# A minibinder against a bacterial phosphatase

The starting design is a 94-residue minibinder that lays its third helix across a bacterial phosphatase, with its C-terminal tail beside a target strand. All structures and outcomes here are computed predictions, untested by experiment.

Target: MSKQLIDKIKKGIVVFDIDGVLAAYEFGEDCHYAAVWEEAFKSETDNPYCQIHPLPKLQQFIQEMNPENVYVCSVASPFEMDAKRGFVTRNYAIRKENILFVEEKSKKIDILKQIKEERGEKQIAIVDDTVKTLDQIFNQGGFLTIHISSFFDF

Starting design: SPWREFRLLYYQVHLALQEIDPDDEEGREELIREGMERMREIFRKAYESIPEDEKETFKVEFHVLLYSFRRNLKDGTFPSSGRVYEFNFFPPRQ

Modelled complex:
Amino acid sequence: MSKQLIDKIKKGIVVFDIDGVLAAYEFGEDCHYAAVWEEAFKSETDNPYCQIHPLPKLQQFIQEMNPENVYVCSVASPFEMDAKRGFVTRNYAIRKENILFVEEKSKKIDILKQIKEERGEKQIAIVDDTVKTLDQIFNQGGFLTIHISSFFDF
Amino acid sequence: SPWREFRLLYYQVHLALQEIDPDDEEGREELIREGMERMREIFRKAYESIPEDEKETFKVEFHVLLYSFRRNLKDGTFPSSGRVYEFNFFPPRQ
Repeated sequence: MSKQLIDKIKKGIVVFDIDGVLAAYEFGEDCHYAAVWEEAFKSETDNPYCQIHPLPKLQQFIQEMNPENVYVCSVASPFEMDAKRGFVTRNYAIRKENILFVEEKSKKIDILKQIKEERGEKQIAIVDDTVKTLDQIFNQGGFLTIHISSFFDF
Repeated sequence: SPWREFRLLYYQVHLALQEIDPDDEEGREELIREGMERMREIFRKAYESIPEDEKETFKVEFHVLLYSFRRNLKDGTFPSSGRVYEFNFFPPRQ
């Protein structure tokens, strides 16, 4: 983990993905593709996000930030939104109004542009696990793009 | 270092995927599955040497990394030079 990089992004706005970033899936599990996926989200106490672990280094990182500067941007179907929002608010000090959903990954840049318009010239960084998404955002908007592994000790 | 071994294995699987027929979905899935299993072996070996009070955090971090690698291997992507994220350790093939 580069301390300089982490210290730099703390000074501005940071936007986190949920799946594969804030939500740590079990080793080798791909529950998103189960045939009964939508049905699983009908239970508030037994949906997939009830069993998923938060990432301790991100809990600490976010705890040290001003809450107004922390956002979430996640792809979610309408049936997933409550469970994903509940997971985030239970595990991280993130304001509910800063948890934003899009229909597809290509729309994440629109959210980043909206935040930039509302917050002015503050630095905006996005943290994601998907290289294709990060490349698109960098190429189209020039935002600071961070792969989740930057928080690990290499 | 387990992280270095992990990155090298990712690169090896990425290159192998470049050399098989893109329409051979079963062959591609088999390569990824084999790579993920070898990445799990690296994790198991490293896990035994992690201090007891750090083992759960290490496990969670490895799960996040493995999830990311599986997705990026399926997408056929590889981090390029000059990104601010930490995976830029091998040049991509054309």

On the binder's helix, V64 sits against target A24, I148 and F152, while S68 and N72 hydrogen-bond to the backbone of target D129. Each round applies swaps to the best design so far. Residues are the binder's unless marked as the target's.

## The central helix and its surroundings

Problem 1. With W3N, E61W, Y67R and S68K, is the binder predicted to become less sticky toward the target?

Solution. Yes, far less sticky in the prediction, so the swaps are dropped. Originally W3 meets target F154, E61 pairs with target K57, Y67 rests on target Y25, and S68 bonds to target D129 and H147. The variant has no reliable placement, and no swap can be singled out.

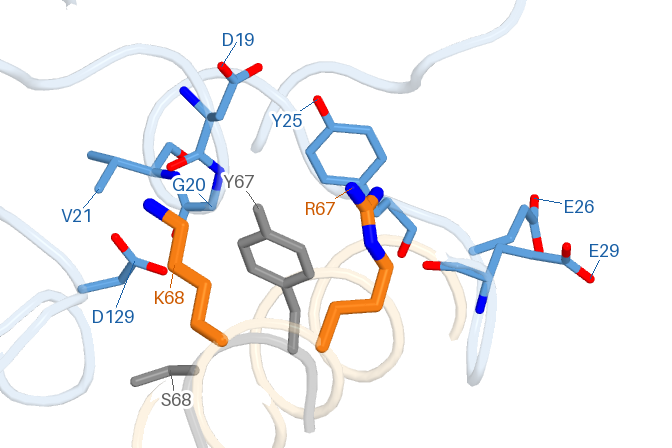
Y67R and S68K overlaid on the earlier pose near target G20, Y25 and D129, with old side chains gray, new ones orange and target residues blue. Here and below, any dashes link polar atoms that lie close in one sampled model; the description keeps to bonds found in a majority of the models.

Problem 2. Do S68G, F78K, Y85F and E86N strengthen the modelled hold on the target?

Solution. No, predicted binding stays roughly where it was, and nothing is kept. The binder shifts, losing S68's hydrogen bonds and Y85's packing. New bonds from N86 to target S149 and R83 to target T145 may compensate.

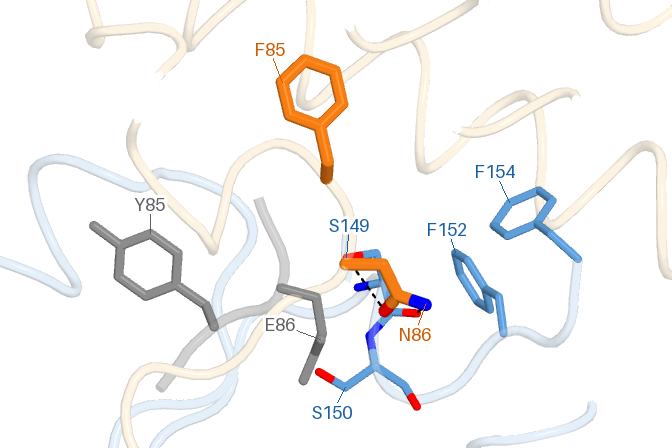
Y85F and E86N, with target S149, S150, F152 and F154.

Problem 3. Does the variant with E61K, V64T, N72H and D75Y retain less predicted affinity than the best design so far?

Solution. Yes, it is predicted to retain far less and is discarded. No dependable pose emerges. E61K replaces a salt bridge to target K57 with a like charge, and V64T brings a hydroxyl to a nonpolar patch, but any of the swaps could contribute.

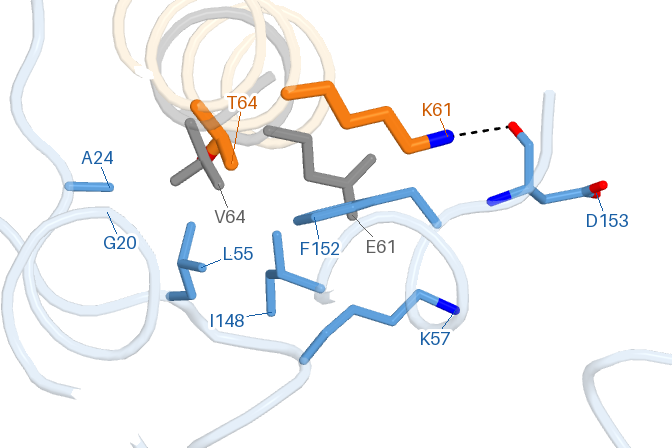
V64T and E61K, with target A24, K57, I148 and F152.

Problem 4. Claim: the V64W variant and the best design so far are predicted to bind about equally. True or false?

Solution. False; modelled binding is far worse, so valine stays. V64 nestles among target A24, I148 and F152, whereas the variant cannot be placed with confidence. Tryptophan is also hydrophobic, so its bulk is the likely obstacle.

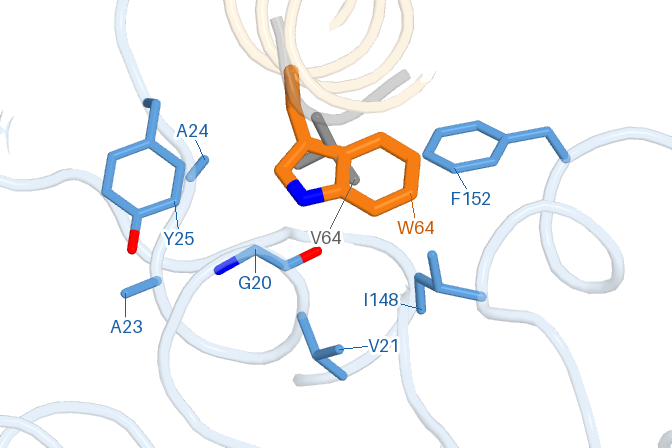
V64W, with target G20, A24, I148 and F152.

## The edges of the interface

Problem 5. With E56R, is the binder expected to become less sticky?

Solution. No, it is predicted to become stickier, and E56R is carried forward. E56 only grazes target H53, and R56 only grazes target P54 and P56, so direct contacts explain little. Elsewhere, F62 gains packing against target F27, and V64 against target G20.

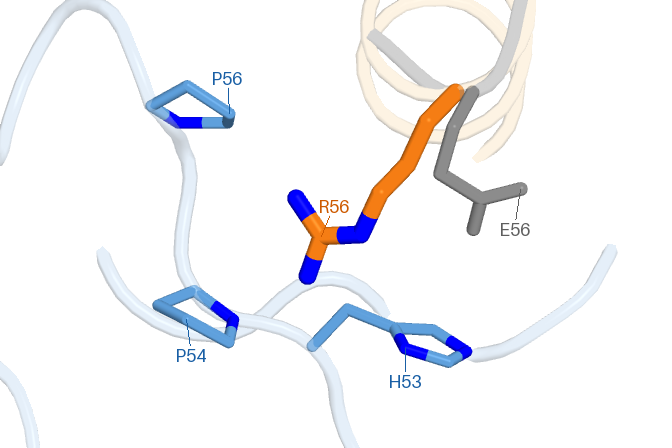
E56R, with target H53, P54 and P56.

Problem 6. Do W3Q, F62L, N88H and F89L strengthen the predicted hold?

Solution. No, computed binding is about unchanged, and the swaps are left behind. Q3 and H88 bond to the backbone of target F154, L62 moves from target F27 to F154, and position 89 loses touch. These trades appear to cancel.

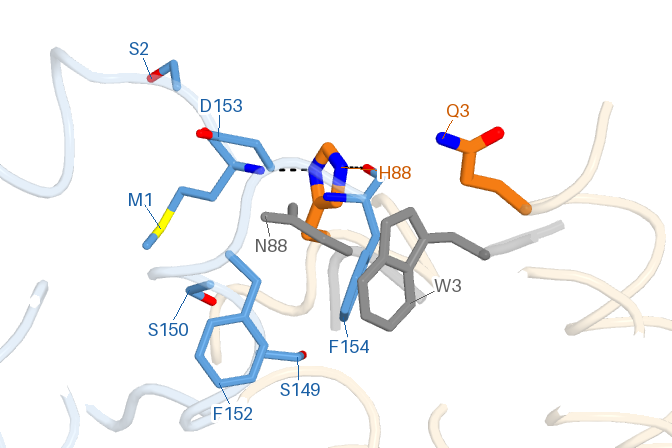
N88H and W3Q, with target M1, S2 and F154.

## The helix along the target's loops

Problem 7. Does the L66Y variant retain less predicted affinity than the best design so far?

Solution. No, it is predicted to hold more, and L66Y joins E56R. Both side chains lie against target F27, but an aromatic ring may suit that phenylalanine better. Among other adjustments, R56 reaches target E26 and W3 reaches target F152.

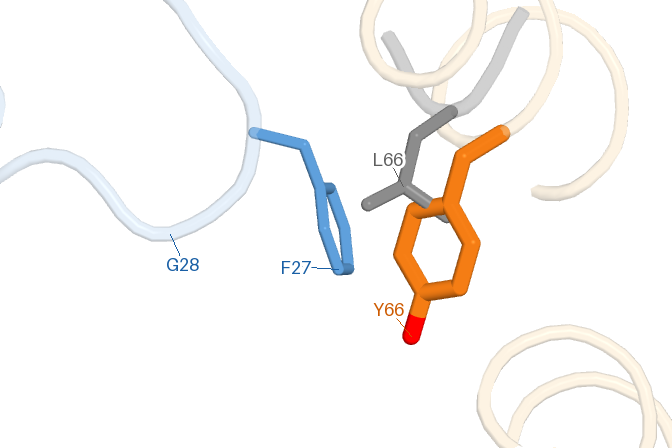
L66Y, with target F27 and G28.

Problem 8. Claim: Y67F leaves predicted binding about equal. True or false?

Solution. False; the variant is modelled to bind far worse, so Y67 stays. The ring moves from target F27 to Y25 and C31, while R56 and K59 lose their packing against target E26. The deleted hydroxyl shows no hydrogen bond to the target, so the contacts leave the size of the loss unexplained.

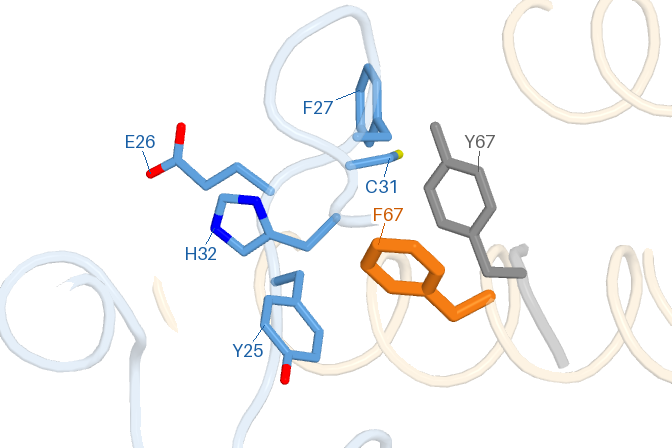
Y67F, with target Y25, F27 and C31.

Problem 9. With E61Y, is the binder predicted to become less sticky?

Solution. No, it is modelled as about equally sticky, and E61 remains. Tyrosine gives up the salt bridge with target K57 but bonds to its backbone and adds packing against target L55 and P56, plausibly an even exchange.

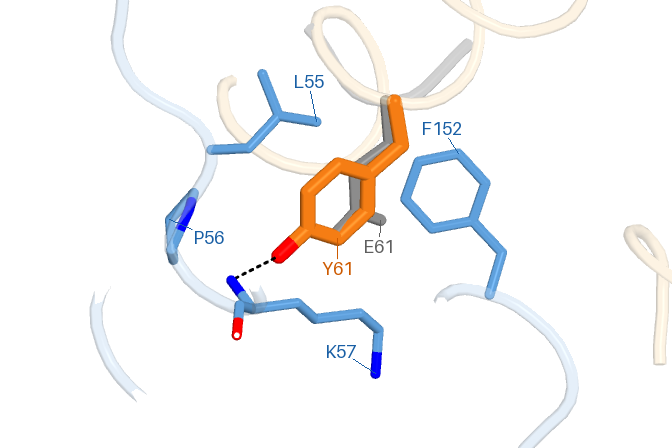
E61Y, with target L55, P56, K57 and F152.

## The helix and the tail

Problem 10. Do H63N, T77R, G82R and E86A strengthen the modelled hold?

Solution. Yes, they strengthen predicted binding, and all are kept. N63 retains most of histidine's packing and bonds to the backbone of target Y25. R77 still meets target V131 and adds a salt bridge with target D135. At previously unengaged positions, R82 brushes target F138 and A86's backbone bonds to target S150. The credit belongs to the group.

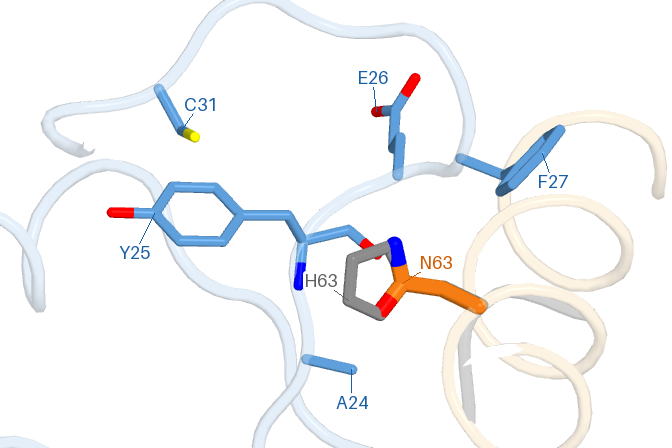
H63N, with target A24, Y25, E26 and F27.

Problem 11. Does the variant with R56Y, N63V, Y66G and R83D retain less predicted affinity than the best design so far?

Solution. Yes, computed affinity is far lower, and the swaps are dropped. The variant finds no convincing pose. It lacks the arginines that pair with target E26 and D135, the amide that bonds to target Y25, and the ring against target F27. Any of these losses could matter.

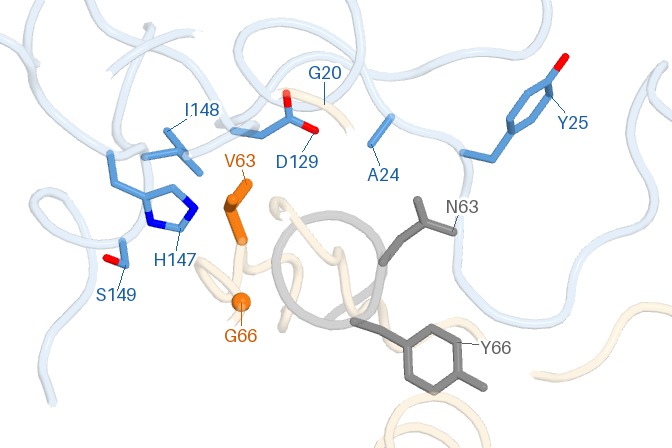
N63V and Y66G overlaid on the earlier pose, with target A24, Y25 and D129.

Problem 12. Claim: K59Q, Y67Q, R83H and V84N leave predicted binding about equal. True or false?

Solution. False; the variant is expected to bind worse and is set aside. K59's salt bridges to target E26 and E29 vanish, and Q67 leaves target F27 for G28 and C31. H83 offers target D135 a hydrogen bond in place of a salt bridge, while N84 gives up packing on target L134 and H147. The new polar contacts apparently fall short.

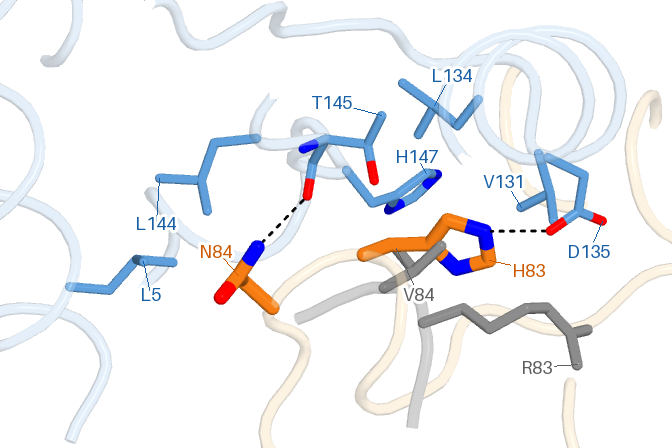
R83H and V84N, with target L134, D135, T145 and H147.

Problem 13. With L65K, F78L, R82E and F87I, is the binder expected to become less sticky?

Solution. Yes, it is predicted to be far less sticky, so none is kept. L65 and F87 both lean on target S149 and F154. In the shifted variant, I87 disengages and K65 loses target S149 and F152. Disruption of this largely hydrophobic cluster is a plausible cause, though no swap is isolated.

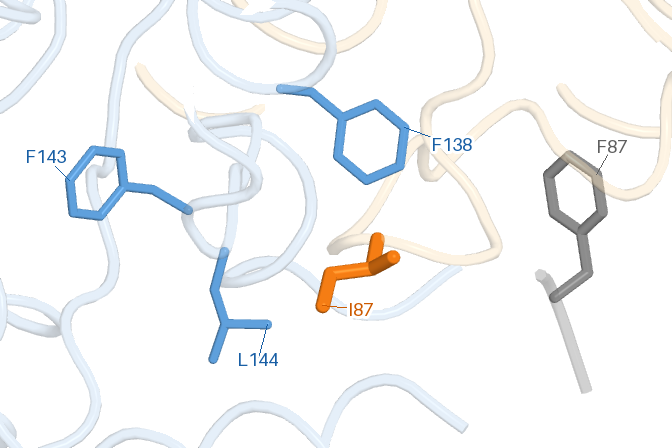
F87I, with the old binder overlaid on the new pose near target F138, F143 and L144.

Problem 14. Does R83Y strengthen the predicted hold?

Solution. No, modelled binding gets weaker, and R83 stays. Arginine pairs with target D135, rests on target F138 and bonds through its backbone to target T145. Tyrosine makes no lasting contact, and V84 and A86 also lose contacts, suggesting that R83 helps anchor the tail.

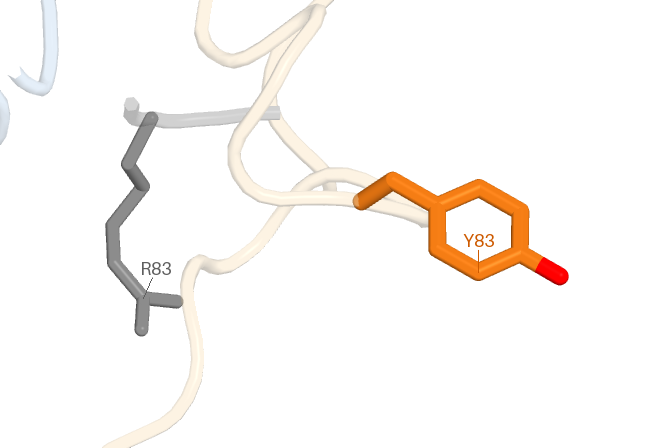
R83Y, with the old binder overlaid on the new pose.

Problem 15. Does the A86S variant retain less predicted affinity than the best design so far?

Solution. Yes, it is predicted to retain less, so A86 remains. Both residues bond through their backbone to target S150, so local contacts do not explain the drop. Farther away, R56 loses its salt bridge with target E26.

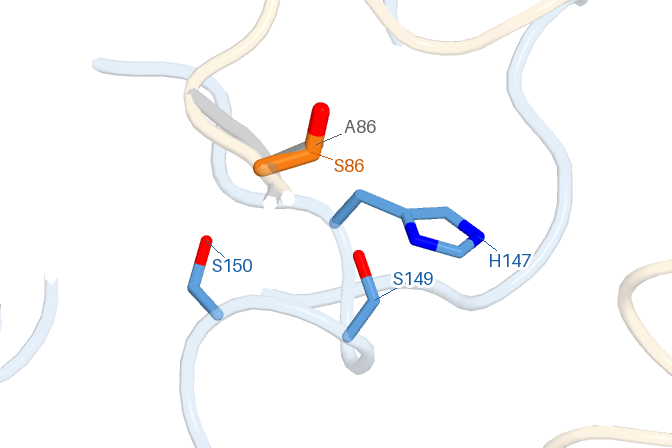
A86S, with target H147, S149 and S150.

Problem 16. Claim: V64N leaves predicted binding about equal. True or false?

Solution. False; computed binding is far worse, and V64 stays. Asparagine bonds to the backbone of target G20 and Y25 but loses valine's contact with target I148 and F152. A polar amide probably suits this greasy pocket poorly.

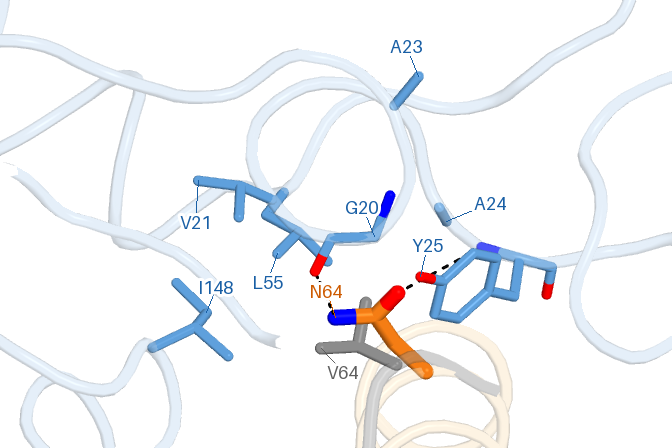
V64N, with target G20, Y25, L55 and I148.

## The whole interface

The best design overall comes from round 10. It carries E56R, H63N, L66Y, T77R, G82R and E86A, and is predicted to bind far better than the start, with a confidently modelled interface.

Final design: SPWREFRLLYYQVHLALQEIDPDDEEGREELIREGMERMREIFRKAYESIPEDEKRTFKVEFNVLYYSFRRNLKDGRFPSSRRVYAFNFFPPRQ

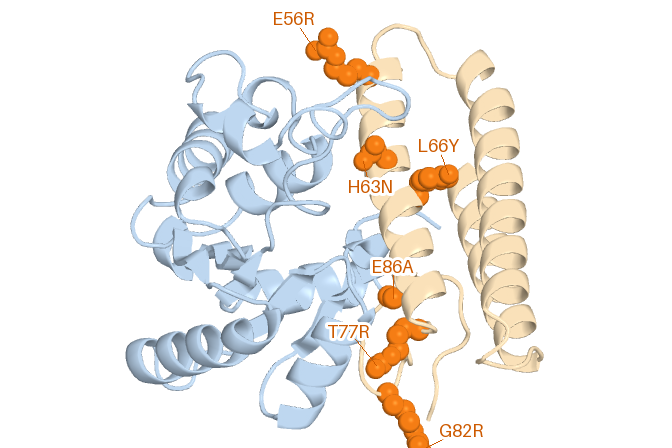
The final complex, with the target pale blue, the binder pale orange and side chains that differ from the start as orange spheres.

At the center, the predictions favor a compact nonpolar side chain at binder position 64, against target L55, I148 and F152. They favor tyrosines at 66 and 67 beside target F27, and arginine over glutamate at 56, near target E26. In the tail, they favor arginine at 83 facing target D135, with backbone hydrogen bonds along target T145 to S150.

Positive charges at 59 and 77, an amide at 63 and hydrophobic residues at 65 and 87 also appear useful, though that evidence comes from grouped swaps. Position 61 accepts glutamate or tyrosine. The predictions argue against bulky or polar residues at 64, phenylalanine at 67, tyrosine at 83 and serine at 86.